# Side-chain changes in a minibinder against a DUF1934 protein

A loop tyrosine stood out at the binding site of the target, a DUF1934 domain-containing protein from Caldalkalibacillus. Every structure and every effect on binding described here was predicted by computer, not measured.

Target sequence: MSPTVEKQPVKLHIHAQRFEHGQPVDEEIQHLKGTLYRKGEIYYLKFREQTEDGPIDNTWKIEQDRVTVIRHGAVRMNHEYRLNSTTQGIYHTPYGALNMETHTTAYRFQPLGTTLPLGSGNSTNLNHRREDRCGELHWVYHLSLDGNQVGDIRFTVTLKA

Starting binder sequence: MRIRRLNGSSPEFEKAKKELKKLLKEIKRKGKVTEEEFEKLLEYRPIFLKYGFQGAGEENAALFAFIVRNLSQ

The predicted pose of the binder on its target:
């Protein structure tokens, strides 16, 4: 364990939407449990999701202008979504690997405020009801897989302590 | 990253999807595409164009990309 890693169990509402020509055409909502870690100005969100092809362990490295999504299990990827940037990655599936290209057009992260578990040295002052502490991670990107355009994807993740 | 449609798809598409997954796993295992498998990929391509990209999630987009790749070999 690194020195001074603050962690907080969280409930996750993960809303992914796909748009074509500005119209929503598909969406998925997941309710999961995970853990939010803070190390300096960087946050890590860890959670497990279940899919038809088995579980996937997620680690999301959340920074001021980017999120790096690392997934292991039924699929494997390590991809950086950086605001106002086109980035490349490899998307590994049971059927092989595909080139993944994204251009991220929106990104924002509002953490749970200043407070993680006791030992951080800070008190909560963002919400008088500490049990209702919330955070939000939101980003939007254009996605291509192996040169095939998939559409515009919007992620809105609500974190609740 | 995952996108799931709120509405279902046709029985034709769901059957094709299950068969395609089996086919793609076998092609990967063998490292080659037989003539029979190539003909099946040609049958699946229009089905995925009709149903798969319009409201398809990450999985369907990946499956279509593999159809395209294996037909290009």
């Amino acid at each position: 364990m690194s020195p001074t890693v603050e962690k907080q169990p969280v409930k996750l509402h993960i809303h992914a939407q796909r748009f074509e020509h500005g119209q929503p055409v598909d969406e998925e909502i997941q309710h999961l449990k995970g853990t939010l870690y803070r190390k300096g100005e960087i946050y890590y969100l860890k959670f497990r999701e279940q899919t038809e092809d088995g579980p996937i362990d997620n680690t999301w490295k959340i920074e001021q202008d980017r999120v790096t999504v690392i997934r292991h299990g039924a699929v494997r990827m390590n991809h950086e979504y950086r605001l106002n940037s086109t980035t490349q990655g490899i998307y590994h599936t049971p059927y092989g690997a595909l080139n993944m290209e994204t251009h991220t057009t929106a990104y924002r992260f509002q953490p749970l405020g200043t407070t993680l578990p006791l030992g951080s040295g800070n008190s909560t002052n963002l919400n008088h009801r500490r049990e209702d502490r919330c955070g939000e991670l939101h980003w939007v990107y254009h996605l291509s897989l192996d040169g095939n355009q998939v559409g515009d994807i919007r992620f809105t993740v609500t974190l609740k302590a | 990253m995952r996108i799931r449609r709120l509405n279902g798809s046709s029985p034709e598409f769901e059957k094709a999807k299950k068969e395609l997954k089996k086919l793609l796993k076998e092609i990967k295992r063998k490292g080659k595409v037989t003539e029979e498998e190539f003909e099946k990929l040609l049958e699946y391509r229009p089905i995925f164009l009709k149903y798969g990209f319009q409201g398809a999630g990450e999985e369907n987009a990946a499956l279509f990309a593999f159809i395209v790749r294996n037909l290009s070999q």

That tyrosine, target Y95, lay against the first and third helices of the 73-residue binder, whose N-terminal segment approached the target strand around E27 and E28. Each candidate was made by changing the incumbent, the best design up to that point.

## L24F + E59R + F66Q

Binder L24 touched target Y95, E59 sat near the like charges of target E52 and D53, and F66 covered target T93, Y95, G96 and L98. The candidate was a far poorer predicted binder and could not be placed reliably. Arginine might have relieved the repulsion, but any benefit was perhaps outweighed by crowding near the tyrosine or by polar glutamine on a hydrophobic patch.

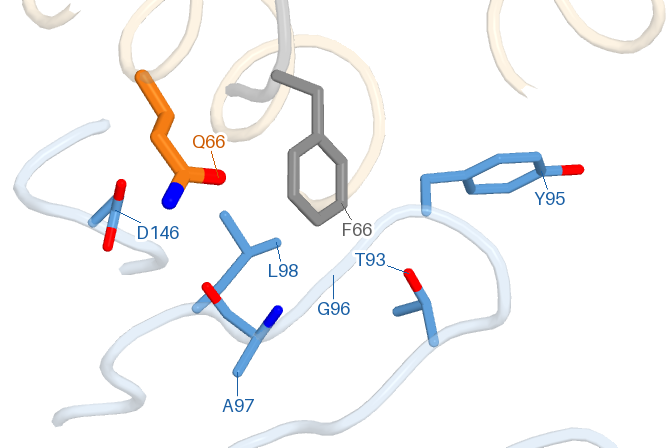
F66Q, overlaid on the earlier pose near target Y95 and L98, with the old side chain gray, the new one orange and target residues blue. Throughout, dashed lines are the polar contacts of just the one model drawn; the text goes by what most predictions agree on, which may be fewer bonds.

## R5E + K21E + A61M

Binder R5 grazed target D26 and E27, K21 formed a salt bridge with target E52 and touched Y95, and A61 rested against target V150. The changes were expected to reduce affinity greatly, and no dependable complex emerged. Both new glutamates probably faced acidic neighbors, and methionine may have been too large.

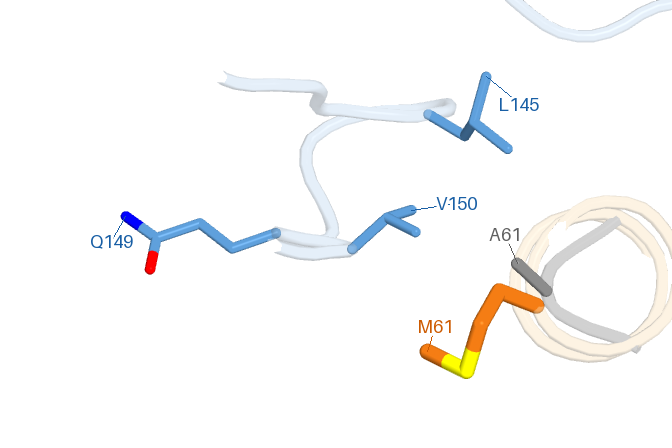
A61M beside target L145, Q149 and V150.

## R5K + G57N + F66L

Binder R5 lay at the margin of target D26 and E27, G57 in the third helix had no lasting partner, and F66 covered the patch around target Y95. Predicted binding was essentially unchanged, so the incumbent stayed. K5 formed a backbone hydrogen bond with target E27, while N57 only brushed target E28. L66 lost target T93 but kept Y95, G96 and L98, suggesting that an aromatic ring was dispensable.

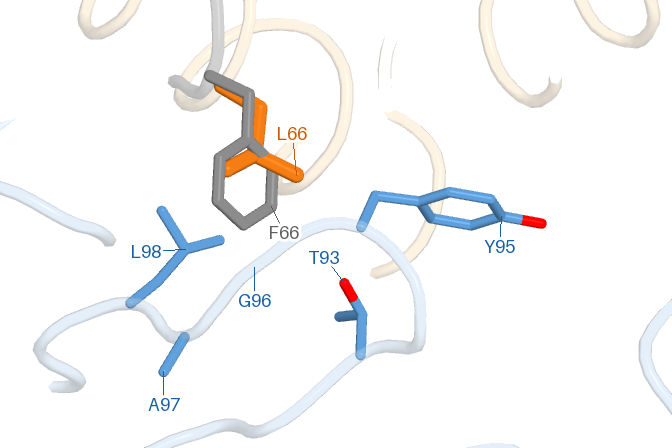
F66L with target T93, Y95, G96 and L98.

## R2Y + G57I + F66L + S72K

Binder R2, in the N-terminal strand, grazed target Q50. G57 and the C-terminal S72 had no steady partners, and F66 lay over target Y95 and L98. The candidate was predicted to bind more tightly and became the incumbent, carrying all four changes forward.

I57 spread across target A16, Q17, R18, D26 and E27, whereas Y2 and K72 made no persistent contact. L66 behaved as before, and a few contacts elsewhere lapsed, including binder A65 with target L98. Although not tested alone, isoleucine offered the likeliest explanation, burying strand surface that glycine could not reach.

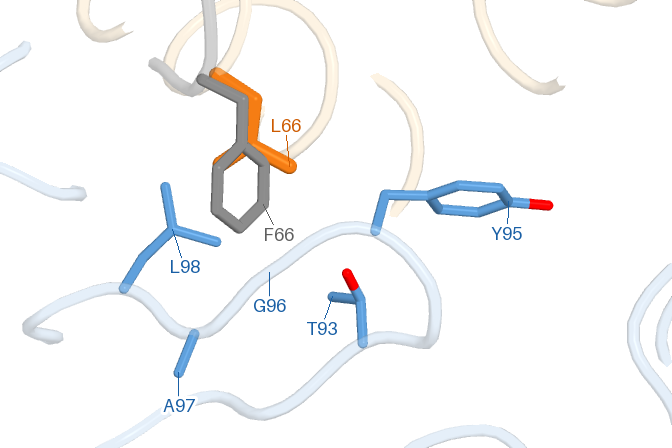
F66L against the target segment from T93 to L98.

## Y2F + L6Y + F53H + A62I

Binder Y2 had no steady partner, L6 touched target E27, and A62 touched target Y91. Binder F53, in a loop, leaned on target R18 and hydrogen-bonded through its backbone to D26. The candidate was far inferior by the score.

I62 reached target L98 as well as Y91, but H53 disengaged, and F2 and Y6 only skimmed the target. Binder Q54 also lost its backbone bond to target D26, so loosening of that loop may have outweighed the added hydrophobic contact.

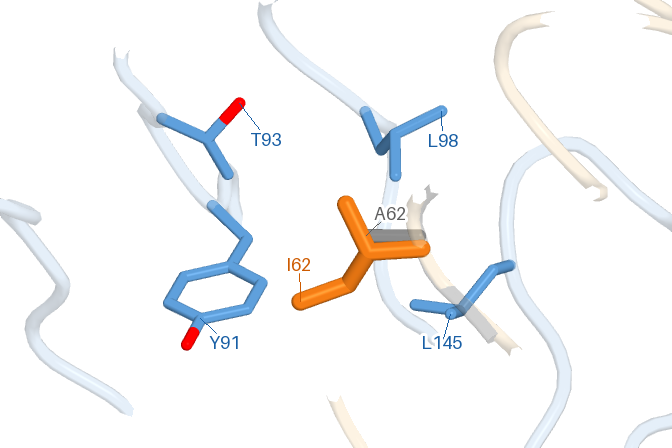
A62I among target Y91, T93, L98 and L145.

## K21A + G55A + E58Q + L66V

Binder K21 now bridged to target E52 and D53, and G55 made a backbone bond to target D26. Binder E58 paired with target R71 and touched Y91, while L66 lay on the Y95 patch. The changes were expected to hurt severely, and the binder's position became uncertain. Removing charged partners on both helices was a plausible cause, although alanine may also have strained the glycine's loop.

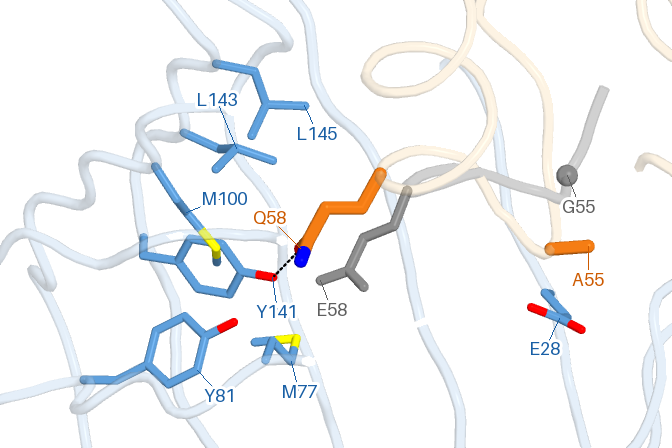
E58Q and G55A with target E28, Y81, M100 and Y141.

## K17D + K25R + E58D + R69A

Binder K17 had no regular partner, K25 lay along target Y95, and E58 paired with target R71. Binder R69 bonded to the backbone of target A97 and formed a salt bridge with D146. This candidate was predicted to bind far more weakly, with no trustworthy placement. Alanine could replace neither arginine interaction, and aspartate may have been too short to reach target R71.

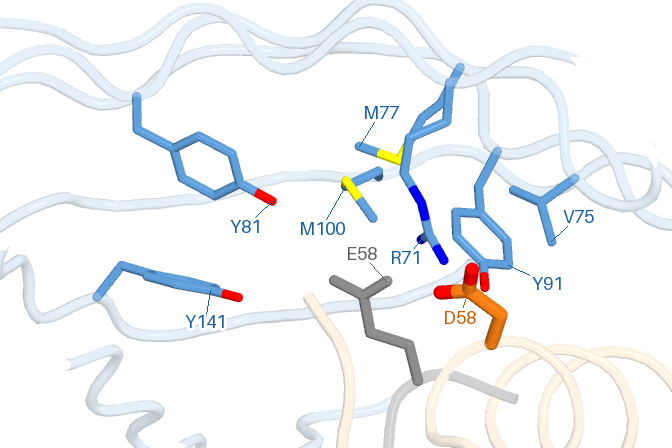
E58D, overlaid on the earlier pose, near target R71, Y91 and Y141.

## K21N + L66M + R69Y

Binder K21 and R69 paired with target acids on either side of the Y95 loop, and L66 rested on the loop and L98. Predicted affinity fell sharply, and the complex was left unresolved. Since methionine preserved hydrophobic character, the loss of the positive charges seemed the likelier cause.

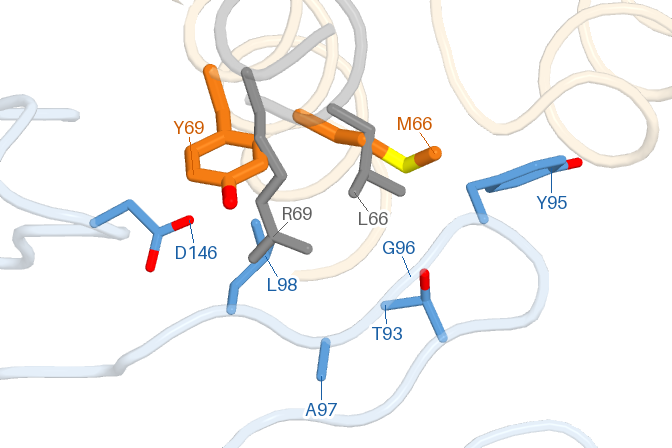
L66M and R69Y near target Y95, A97, L98 and D146.

## R4M + F53L + Q54E + I57V

Binder R4 grazed target E27, F53 leaned on target R18, and the backbones of F53 and Q54 bonded to target D26. Binder I57 spanned the neighboring strands. The result was a much poorer predicted binder.

L53 shifted to target V25, E54 kept only a faint contact with target D26, and M4 brushed target I29. V57 retained target A16 and R18 and gained I153, but lost Q17, D26 and E27. The smaller side chains, or the new acid beside target D26, may have unseated the loop.

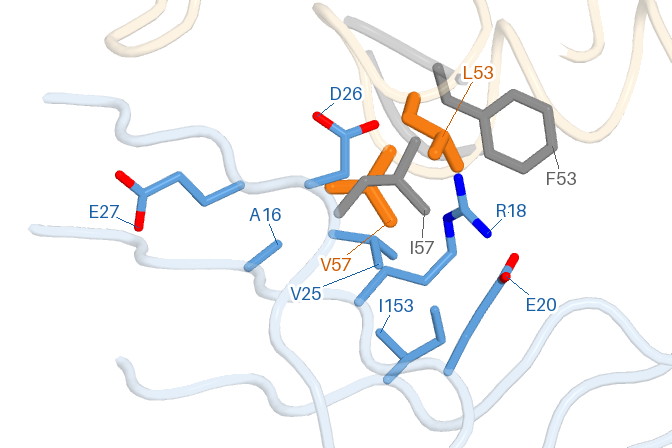
I57V and F53L with target A16, R18, V25, D26 and I153.

## Y2H + K28L + F53M + R69F

Binder Y2 was unengaged, and K28 bonded to the backbone of target P94 while touching Y95. Binder F53 met target R18 and D26, and R69 met target A97 and D146. The candidate was far inferior by the score and lacked a credible binding mode. Leucine and phenylalanine side chains cannot donate hydrogen bonds, which probably weakened the hold on the tyrosine loop.

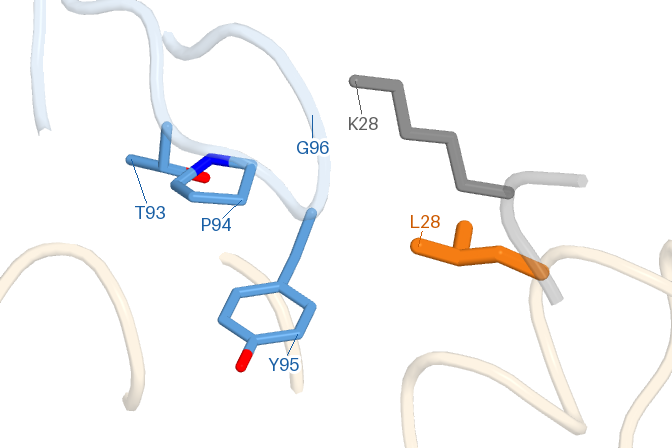
K28L beside target P94, Y95 and G96.

## G52A + F53L + E59R + L63Y

Binder G52 grazed target R18, against which F53 rested. Binder E59 sat near target E52 and D53, and L63 touched target Y95. These changes were expected to reduce affinity greatly. Without a reliable structure, the cause remained unclear, but reversing the charge at binder position 59 again failed to rescue a candidate.

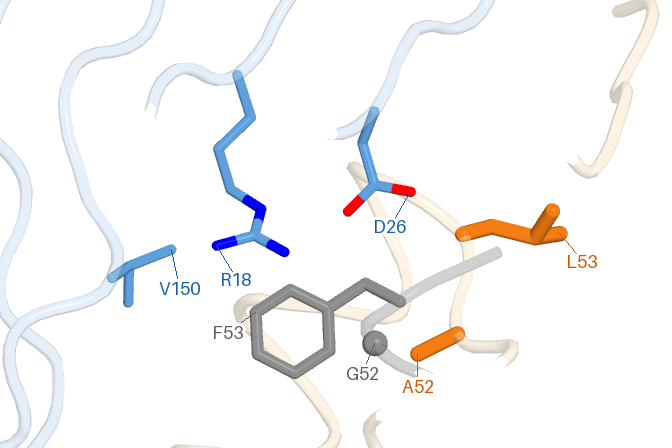
F53L and G52A, overlaid on the earlier pose, with target R18, D26 and V150.

## I57Q + A62F + A65L

In the binder's third helix, I57 covered the target strands around R18 and D26, A62 faced target Y91, and A65 faced target L145. Much weaker binding was predicted, and no convincing arrangement was found. Enlarging both alanines may have pushed the helix away, while glutamine made position 57 polar.

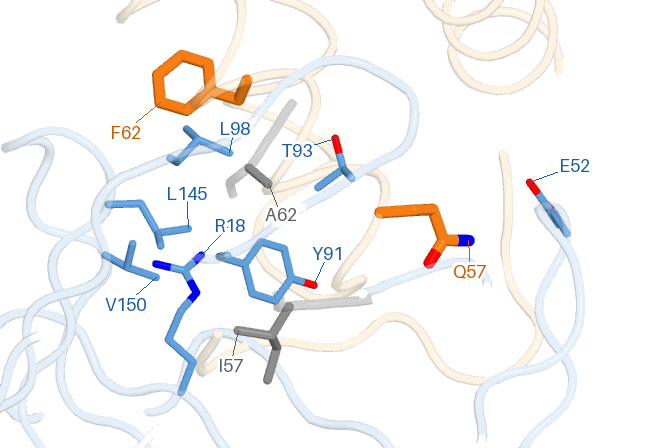
I57Q and A62F, overlaid on the earlier pose, near target R18, Y91 and L98.

## M1N + R4E + L6P

At the binder's N terminus, M1 had no steady partner, R4 grazed target E27, and L6 rested against that same glutamate. The changes were expected to enhance affinity, and all three were carried into a new incumbent.

E4 formed a backbone-to-backbone hydrogen bond with target I29 and also bonded to H31. N1 touched target L32, and P6 kept the E27 contact. Binder Y2 paired with the backbone of target H31, N7 bonded to that of E27, and I3 and R5 met target E28. The segment appeared to extend the target's β-sheet, perhaps helped by proline's rigidity, though no single change could be credited.

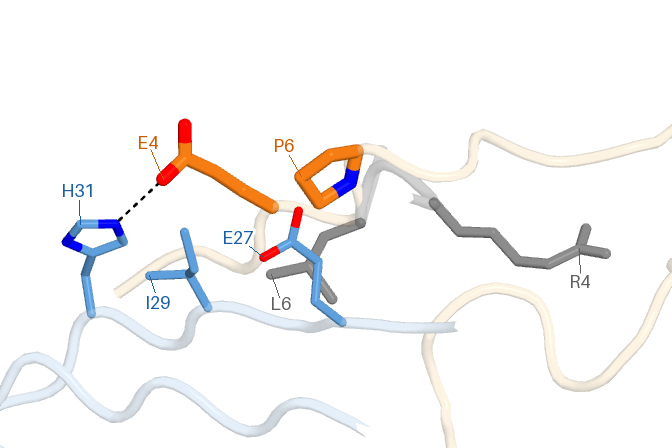
R4E and L6P with target E27, I29 and H31, the old binder overlaid on the new pose.

## K25L + K28M + I57E + L66H

Binder K25, K28 and L66 surrounded target Y95, with K28 also bonding to the P94 backbone. Binder I57 covered target A16, Q17, R18 and D26. The candidate was a far poorer predicted binder, with no secure placement. Likely costs included the missing lysine hydrogen bond and a partly buried acid beside target D26.

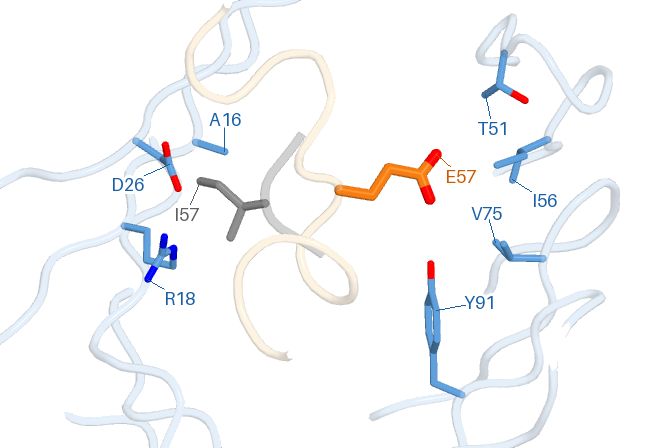
I57E with target A16, R18 and D26.

## L24Y + L66W + R69N

Binder L24 and L66 flanked target Y95, and R69 held target A97 and D146. The changes were expected to hurt badly, and the model gave no dependable orientation. The large rings may have crowded the tyrosine loop, while asparagine removed the charge that paired with target D146.

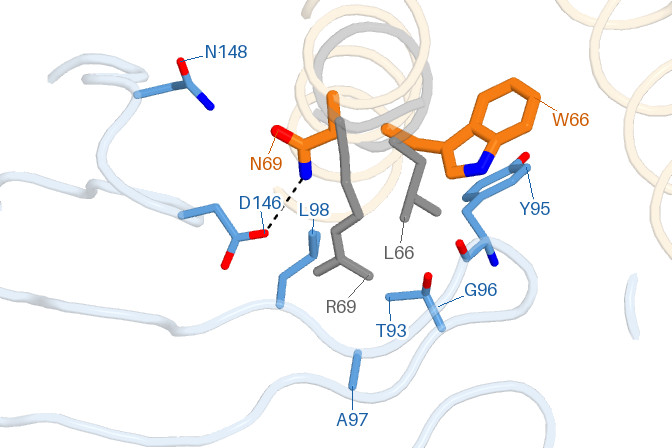
L66W and R69N near target Y95, L98, D146 and N148.

## E4R + F53H + L66H + R69N

Binder E4 bonded to target I29 and H31, and F53 met target R18 and D26. Binder L66 covered the Y95 patch, and R69 held target A97 and D146. This candidate was predicted to bind far more weakly.

H66 kept the patch and added a hydrogen bond to target T93. N69 bonded to target D146 but lost the salt bridge and the A97 bond, and H53 made only glancing contact. R4 disengaged, and binder Y2 and R5 lost their bonds to target H31 and E28, suggesting that the strand pairing had come apart.

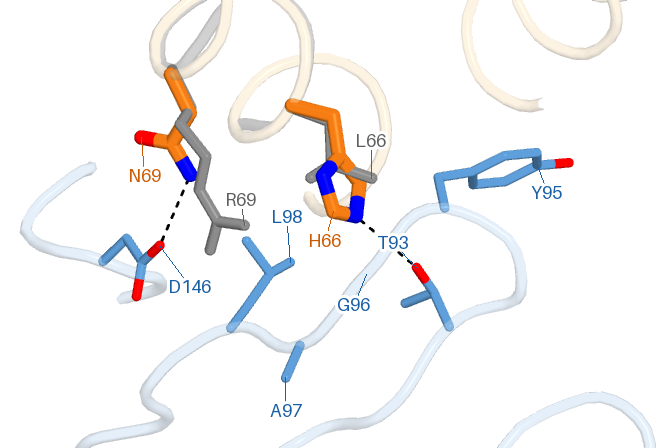
L66H and R69N with target T93, Y95, A97 and D146.

## The overall best design

The best design combined R2Y + G57I + F66L + S72K with M1N + R4E + L6P. It was far superior to the start by the score, and its interface was predicted with confidence.

Final binder sequence: NYIERPNGSSPEFEKAKKELKKLLKEIKRKGKVTEEEFEKLLEYRPIFLKYGFQGAIEENAALFALIVRNLKQ

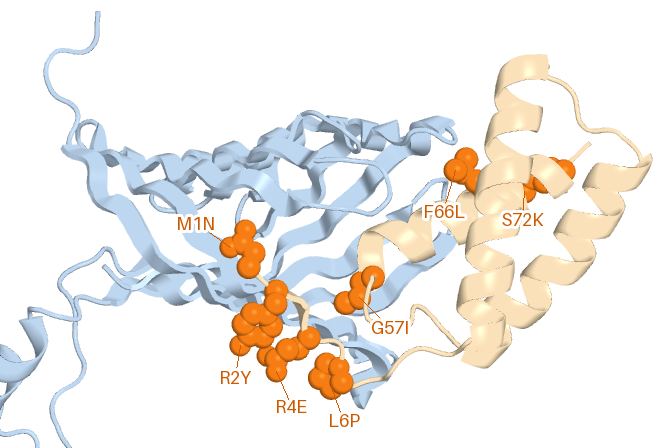
The final complex, with the target pale blue, the binder pale orange and side chains differing from the start as orange spheres.

## What the predictions favored

Because changes always came in groups, preferences at individual positions remained inferences. Around target Y95, the predictions favored leucines at binder positions 24, 63 and 66, with phenylalanine also tolerated at 66, alongside K25 and the hydrogen-bonding K28. Charge pairs framed this patch: binder K21 with target E52 and D53, E58 with target R71, and R69 with target D146.

On the target's strands, they favored a branched hydrophobic I57, an aromatic F53 against target R18, and a loop backbone bonded to target D26. They also favored an N-terminal strand, containing E4 and followed by P6, paired with target I29 and H31.

The predictions argued against removing the charge pairs, enlarging the alanines at binder positions 61, 62 and 65, adding bulk around target Y95, replacing F53, or putting polar side chains at position 66 or in place of I57.